# Designing a minibinder against a DUF1905 domain

The target is a DUF1905 domain-containing protein from the Microgenomates group.

Target sequence: MQKTFTFSEQIFIYPGKAAWHFVTVPTKIASEIDYYFEHAKRGWGSLRVSVLVGRTTWETSIFPNKKTKTYLLPLKAAVRTTENLVAGENCTIALTLADN

Starting binder: DDDPIALLERFLRYLDEKDLSEDERDDMLDLFMDASRKARGRDFYRAVSRRLSRGEEVSPEEMARLLRRFARRNQ

Predicted starting complex, target first:
Amino acid sequence: MQKTFTFSEQIFIYPGKAAWHFVTVPTKIASEIDYYFEHAKRGWGSLRVSVLVGRTTWETSIFPNKKTKTYLLPLKAAVRTTENLVAGENCTIALTLADN
Amino acid sequence: DDDPIALLERFLRYLDEKDLSEDERDDMLDLFMDASRKARGRDFYRAVSRRLSRGEEVSPEEMARLLRRFARRNQ
Repeated sequence: MQKTFTFSEQIFIYPGKAAWHFVTVPTKIASEIDYYFEHAKRGWGSLRVSVLVGRTTWETSIFPNKKTKTYLLPLKAAVRTTENLVAGENCTIALTLADN
Repeated sequence: DDDPIALLERFLRYLDEKDLSEDERDDMLDLFMDASRKARGRDFYRAVSRRLSRGEEVSPEEMARLLRRFARRNQ
């Protein structure tokens, strides 16, 4: 089974020395992901995703925040440079998950 | 209890203190997230937390070796 989830969320920097950039997968989308893929979770419930932003696709994992019922999606530097992604601005993201 | 976000935050602070390029930090974070996906959470938490407690003395290479072992548990 393969599902794609599209959302727009603000890019934020995690405080610290390095400028770690993330986007939050909002609770509504996280709930939809969990409905279809809870059985595929292992360990702490991180999930492997294919991410599309603009014209760039890459593979990564989303990391659960169980307190807020969201996921964190990291935005690596190479993608930010290619797609001109800037913290504080919204980013439109398509996450594709598949059953393995 | 095993709090995934708390461990992630400690891991990010660990990486902040290492002499790593931006790409190297991104690679380490991706490896951490992939390892956390494949491992049983308590085993992963315990092993990584132990190293983070001595983070000044644990090289990125040593940490990467640990994370790769967890990333390979289902291969």

Every structure and outcome here is a computer prediction, not an experimental measurement.

## Step 1: L15->G and S36->H

Problem: The reference is the best binder so far, initially the starting one. How do L15->G (helix 1) and S36->H (helix 2) affect it?

Solution: They are predicted to be tolerated, and the reference stays. Glycine nearly loses contact with target W20. Histidine keeps serine's hydrogen bond to target S46 and adds packing against target W44 and F63, perhaps compensating.

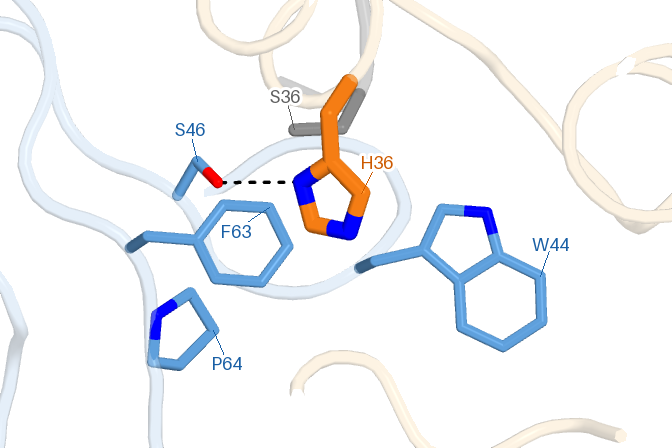
S36->H near target W44, S46 and F63, with the old side chain gray, the new orange and target residues blue. Dashes in these pictures mark polar contacts in a single prediction; the text counts only contacts that most of the models share.

## Step 2: L8->N, L12->Q and R25->G

Problem: What follows from L8->N and L12->Q in helix 1, with R25->G in helix 2?

Solution: Binding is far less likely, by the model, which finds no reliable placement. The leucines covered target Y14, W20, F22 and F63, and the arginine lay against target A18 and W20. Stripping so much nonpolar contact from an aromatic surface is the probable cause.

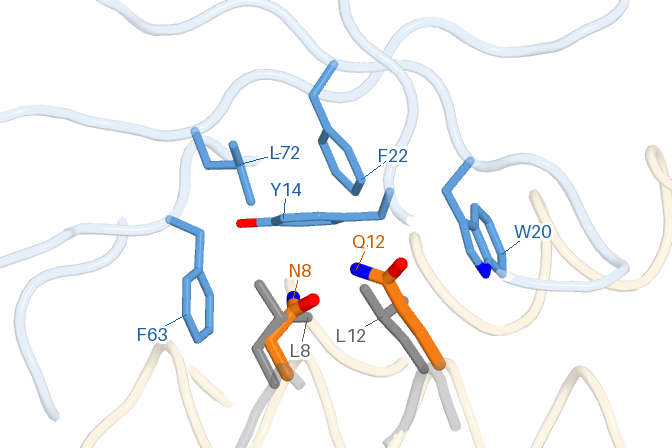
L12->Q and L8->N near target Y14, W20, F22 and F63.

## Step 3: L8->F, L12->Q and L29->F

Problem: What if L12->Q comes with L8->F and, in helix 2, L29->F?

Solution: The design is far inferior by the score. Both phenylalanines touch more target residues, but glutamine loses target F22, and binder D30 and S36 lose polar links. Crowding or a poorly buried amide could be responsible.

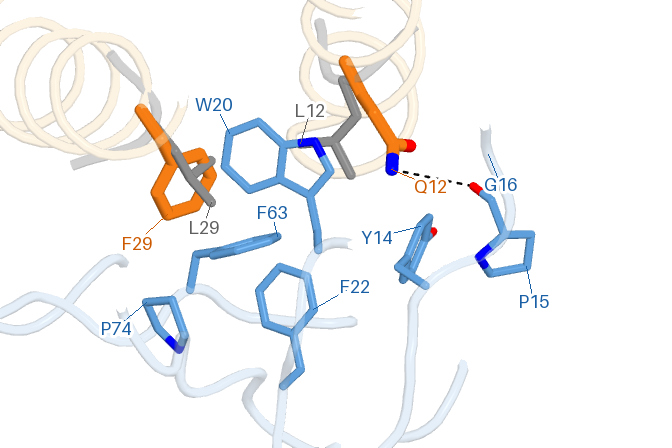
L12->Q and L29->F near target Y14, W20, F22 and P74.

## Step 4: R40->Y and R46->E

Problem: Do R40->Y, in a loop, and R46->E, in helix 3, matter?

Solution: The pair is predicted to impair binding. Binder R40 only grazed target G43, and neither new residue holds a target contact. Binder S36 loses its bond to target S46, but the contacts offer no clear explanation.

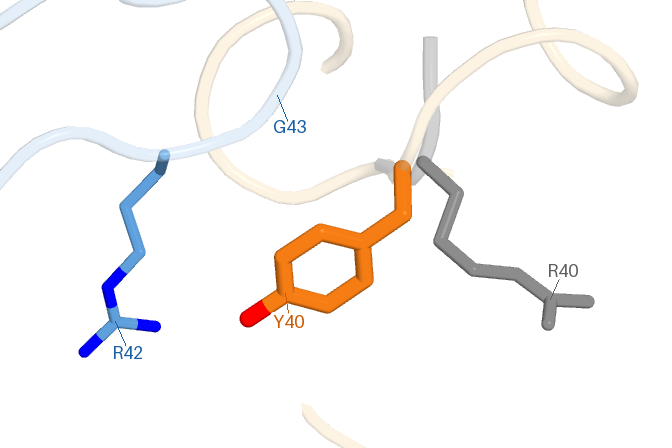
R40->Y near target R42 and G43.

## Step 5: D3->E

Problem: What does D3->E do in the opening loop?

Solution: Predicted binding is about unchanged, so the swap is not kept. Unlike aspartate, the longer glutamate reaches the backbone of target K66 with a hydrogen bond, while binder I5 slips off target F63 and P64.

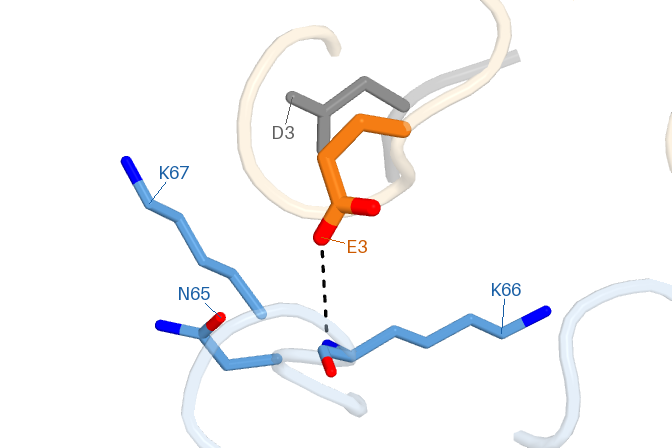
D3->E near target N65, K66 and K67.

## Step 6: E9->D

Problem: How does E9->D in helix 1 fare?

Solution: It is predicted to improve binding and gives the new reference. Glutamate merely rested against target Y14, whereas aspartate hydrogen-bonds to it. The shorter side chain probably positions its carboxylate better.

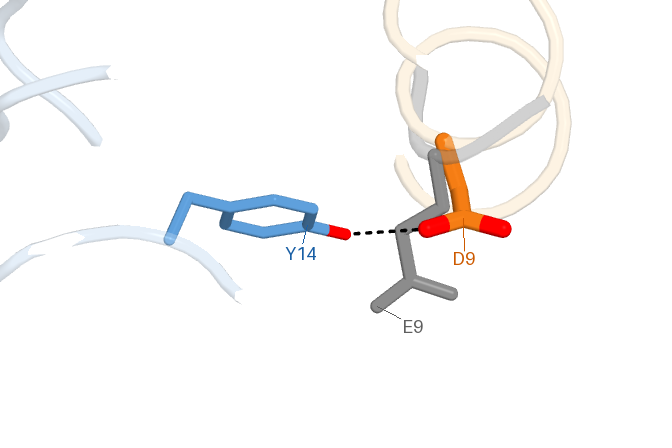
E9->D beside target Y14.

## Step 7: D2->R, G41->P and R73->Q

Problem: What comes of D2->R in the opening loop, G41->P in helix 3 and R73->Q in helix 4?

Solution: The model predicts tighter binding, and all three enter the reference. Proline sits against target G43 and W44, which glycine only brushed, and binder S36 gains a backbone bond to that tryptophan. Position 2 largely lets go of it, and position 73 has no lasting contact either way. Proline's rigid ring is a plausible contributor, though not tested alone.

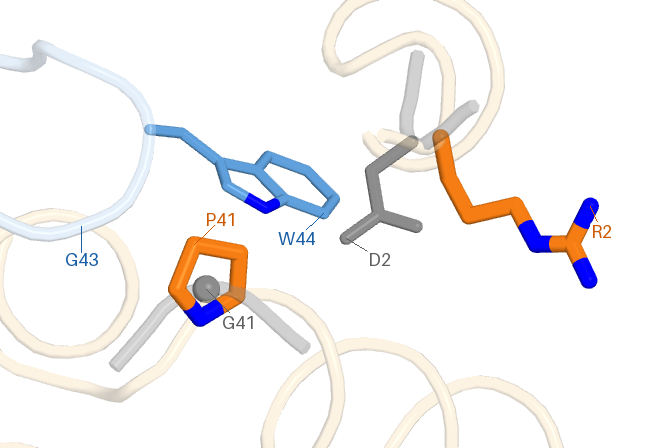
G41->P and D2->R near target G43 and W44.

## Step 8: P4->Y, D9->E and Y45->H

Problem: How do P4->Y and D9->E in helix 1 combine with Y45->H in helix 3?

Solution: They are predicted to be severely damaging. Position 4 loses target K66, position 45 loses target W44, and position 9 forfeits its hydrogen bond to target Y14. Undoing step 6 probably explains part of the drop.

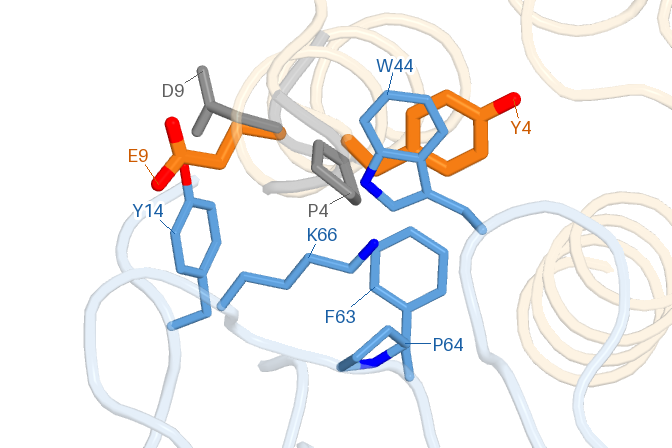
P4->Y and D9->E near target Y14, W44, F63 and K66.

## Step 9: D34->P and P41->D

Problem: What happens with D34->P in helix 2 and P41->D in helix 3?

Solution: Predicted binding is much weaker. Position 34 hardly meets the target before or after, but proline within a helix breaks backbone hydrogen bonding. Aspartate at 41 keeps target G43 and loses W44. Either swap could be costly.

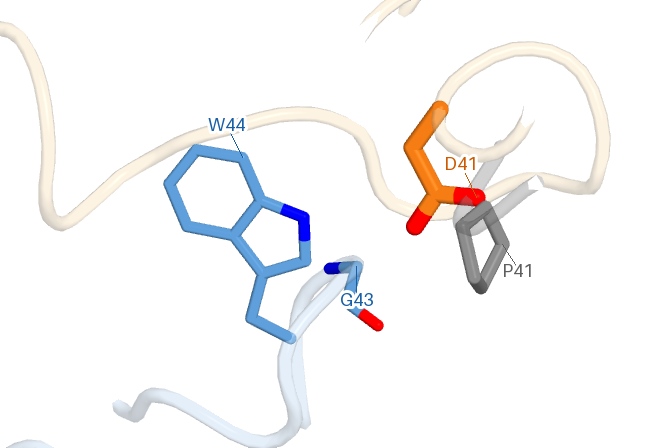
P41->D near target G43 and W44, with the old binder laid onto the new pose.

## Step 10: S36->Y

Problem: What is the effect of S36->Y in helix 2?

Solution: This swap alone makes binding far less likely, by the model. Tyrosine presses against target W44, S46 and F63 but loses serine's hydrogen bonds to S46 and the W44 backbone. Histidine kept the S46 bond in step 1, suggesting that bonding geometry matters more than added packing.

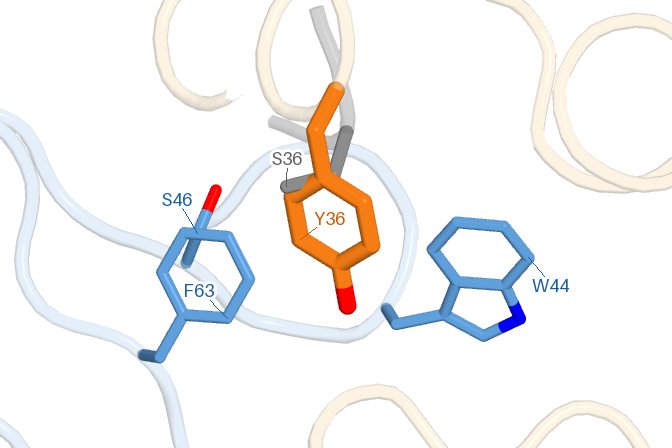
S36->Y near target W44, S46 and F63.

## Step 11: D26->E

Problem: Does D26->E in helix 2 change anything?

Solution: Yes, it is inferior by the score. Both acids contact target K76 and bond to the backbone of target A77. However, binder D16 loses target A18 and W20, and binder L29 loses target F22, so the extra length may displace the binder.

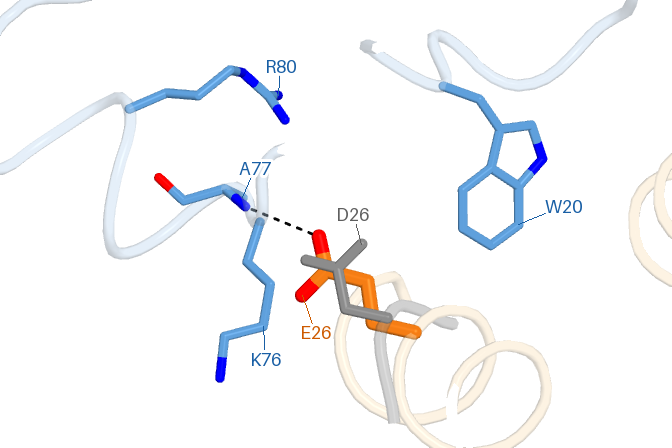
D26->E near target W20, K76, A77 and R80.

## Step 12: D30->E

Problem: How does D30->E in helix 2 compare?

Solution: It is level by the score and is not adopted. Glutamate preserves the salt bridge to target R48 and the hydrogen bond to target T60. Added packing on T60 may offset the hydrogen bonds that binder S36 loses.

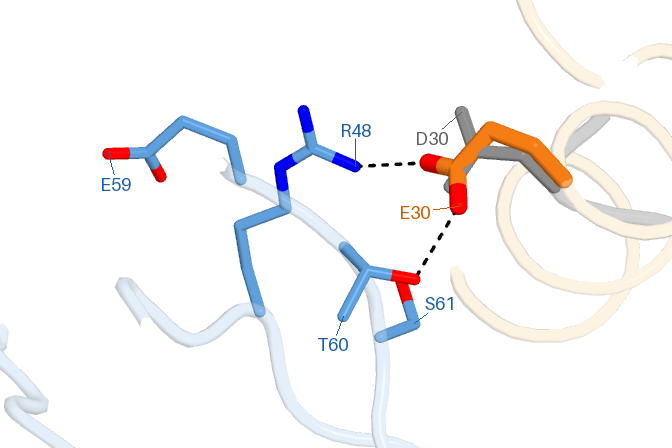
D30->E near target R48 and T60.

## Step 13: Y45->H

Problem: What does Y45->H in helix 3 do by itself?

Solution: It is predicted to be tolerated, leaving the reference unchanged. Either ring lies against target W44. This points toward the other two swaps in step 8, or their combination with this one.

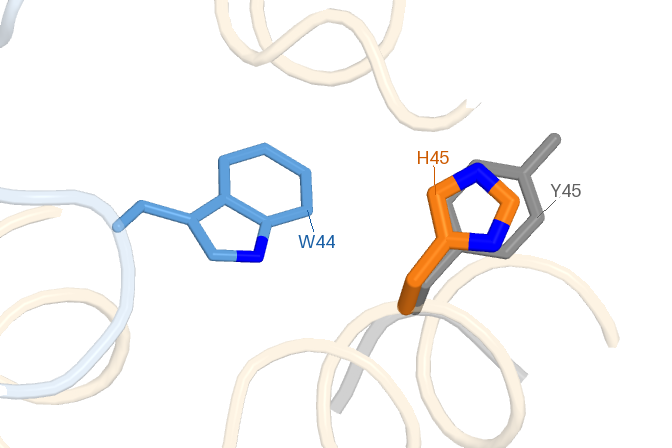
Y45->H beside target W44.

## Step 14: L8->D and D16->E

Problem: How do L8->D and D16->E in helix 1 fare?

Solution: They are predicted to impair binding greatly. Position 8 leaves target F63, a nonpolar ring ill suited to a carboxylate. Glutamate at 16 still holds target K17 and A18 but loses the hydrogen bond to target W20. Both losses may count.

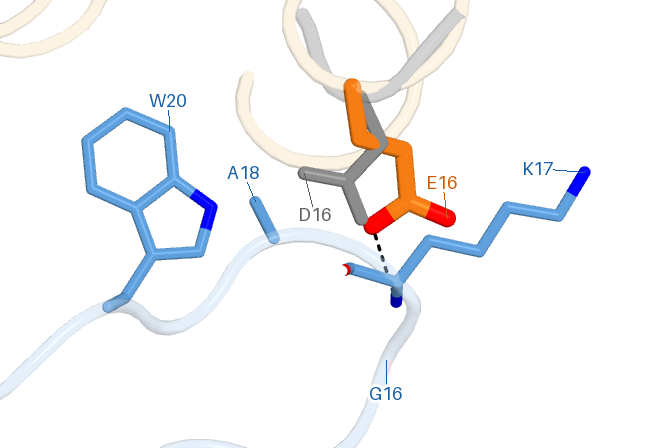
D16->E near target K17, A18 and W20.

## Step 15: E56->D

Problem: What results from E56->D in helix 3?

Solution: The model sees no real difference, and the reference stands. Neither acid has a stable target contact, and the charge is conserved.

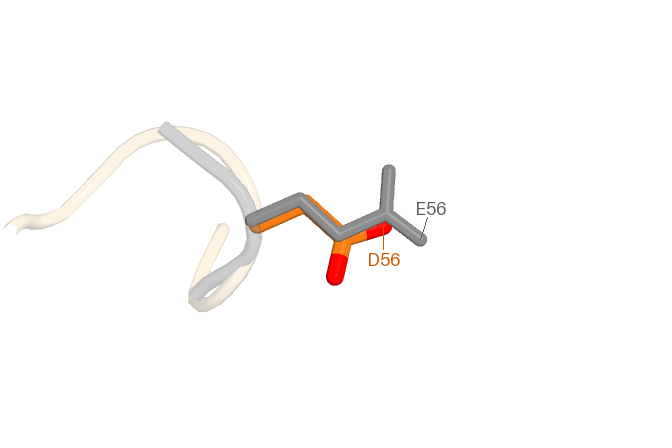
E56->D, with no target residue close enough to draw.

## Step 16: L12->N and R37->Y

Problem: What do L12->N in helix 1 and R37->Y in helix 2 produce?

Solution: The binder is predicted to bind much more weakly. Asparagine bonds to the backbone of target P15 but loses target F22, as glutamine did in step 3. Tyrosine retains packing on target S46, L47 and R48, yet the backbone bond to target G43 disappears. Their separate costs are unknown.

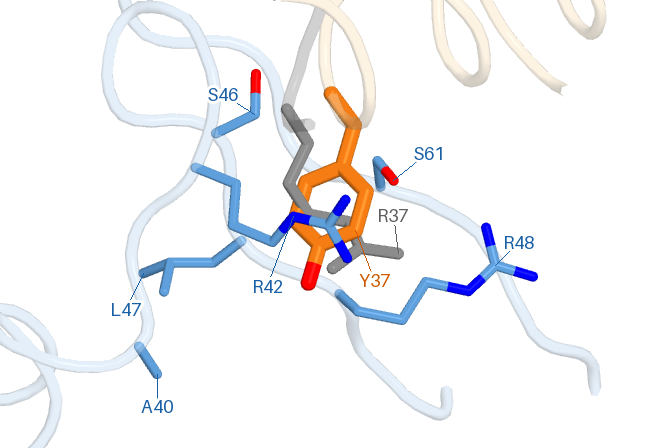
R37->Y near target R42, S46, L47 and R48.

## Step 17: D30->E and M33->G

Problem: What if D30->E is paired with M33->G in helix 2?

Solution: The pair is predicted to be advantageous and joins the reference. Position 30 keeps its bond to target T60 but loses the salt bridge to target R48. Glycine gives up methionine's packing on target S61, F63 and P74, while binder L29 shifts from target F22 onto F63 and P74. Since D30->E alone was neutral, M33->G appears decisive, at least alongside it, perhaps by letting the helix settle closer.

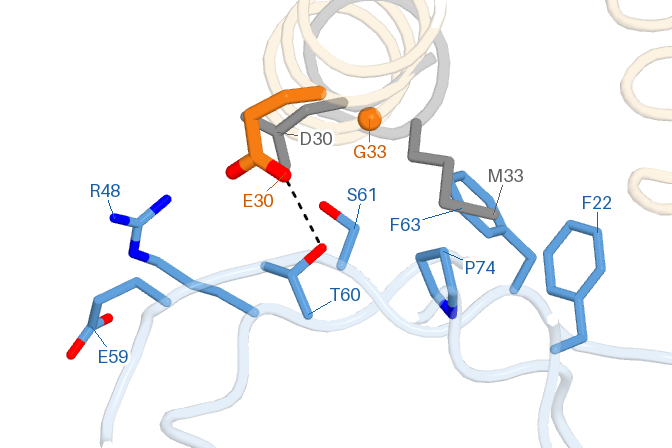
M33->G and D30->E near target R48, T60, S61, F63 and P74.

## Step 18: L12->F and E30->Q

Problem: How do L12->F in helix 1 and E30->Q in helix 2 perform?

Solution: Binding is less likely, by the model. Phenylalanine covers target Y14, W20 and F22 as leucine did, but binder D16 loses its bond to W20. Glutamine drops the hydrogen bond to target T60. Extra bulk, the lost charge or both may be responsible.

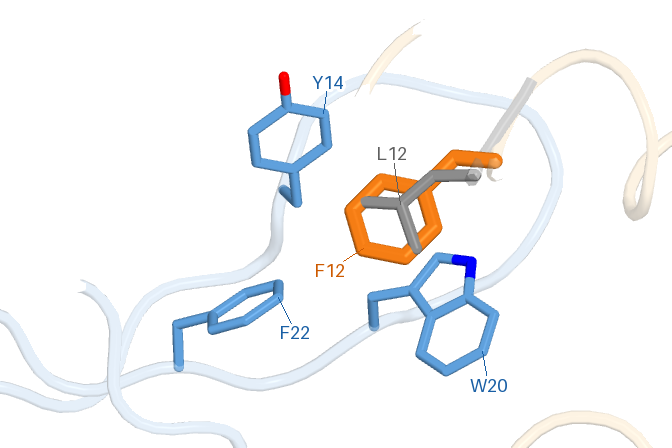
L12->F near target Y14, W20 and F22.

## The resulting design

The best design comes from step 17 and carries D2->R, E9->D, D30->E, M33->G, G41->P and R73->Q. It is far superior to the start by the score, with a confidently predicted interface.

Final binder: DRDPIALLDRFLRYLDEKDLSEDERDDMLELFGDASRKARPRDFYRAVSRRLSRGEEVSPEEMARLLRRFARQNQ

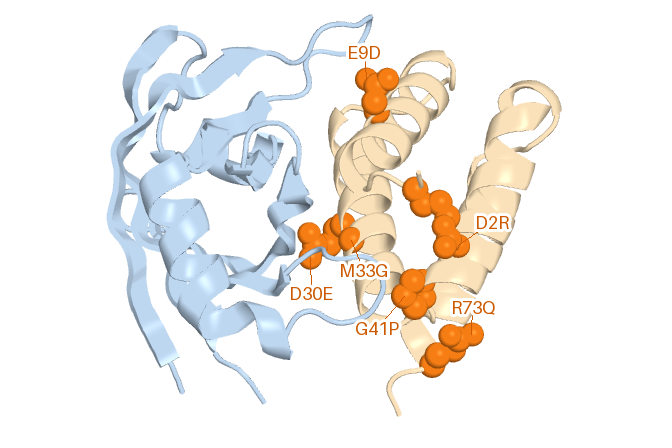
The final complex, with the target pale blue, the binder pale orange and changed side chains as orange spheres.

## What this target wants

The predictions favor leucines at binder positions 8, 12 and 29 over the target's aromatic patch of Y14, W20, F22 and F63. Every design replacing them fared worse, though always with several swaps at once. Target W44 is covered by binder P4, L7, P41, F44 and Y45, with histidine tolerated at 45.

Around this core, the predictions favor short acids: binder D9 for target Y14, D16 for target K17 and W20, and D26 for the backbone of target A77. Binder E22 pairs with target R80, and either acid at 30 bonds to target T60. Position 36 suits a residue that hydrogen-bonds to target S46, such as serine, and glycine is preferred to methionine at 33 when glutamate occupies 30.

The predictions argue against tyrosine at 36, glutamate at 9 or 26 and, less certainly, polar residues at 8 or 12 and proline within helix 2. Close fit appears to matter more than side-chain size.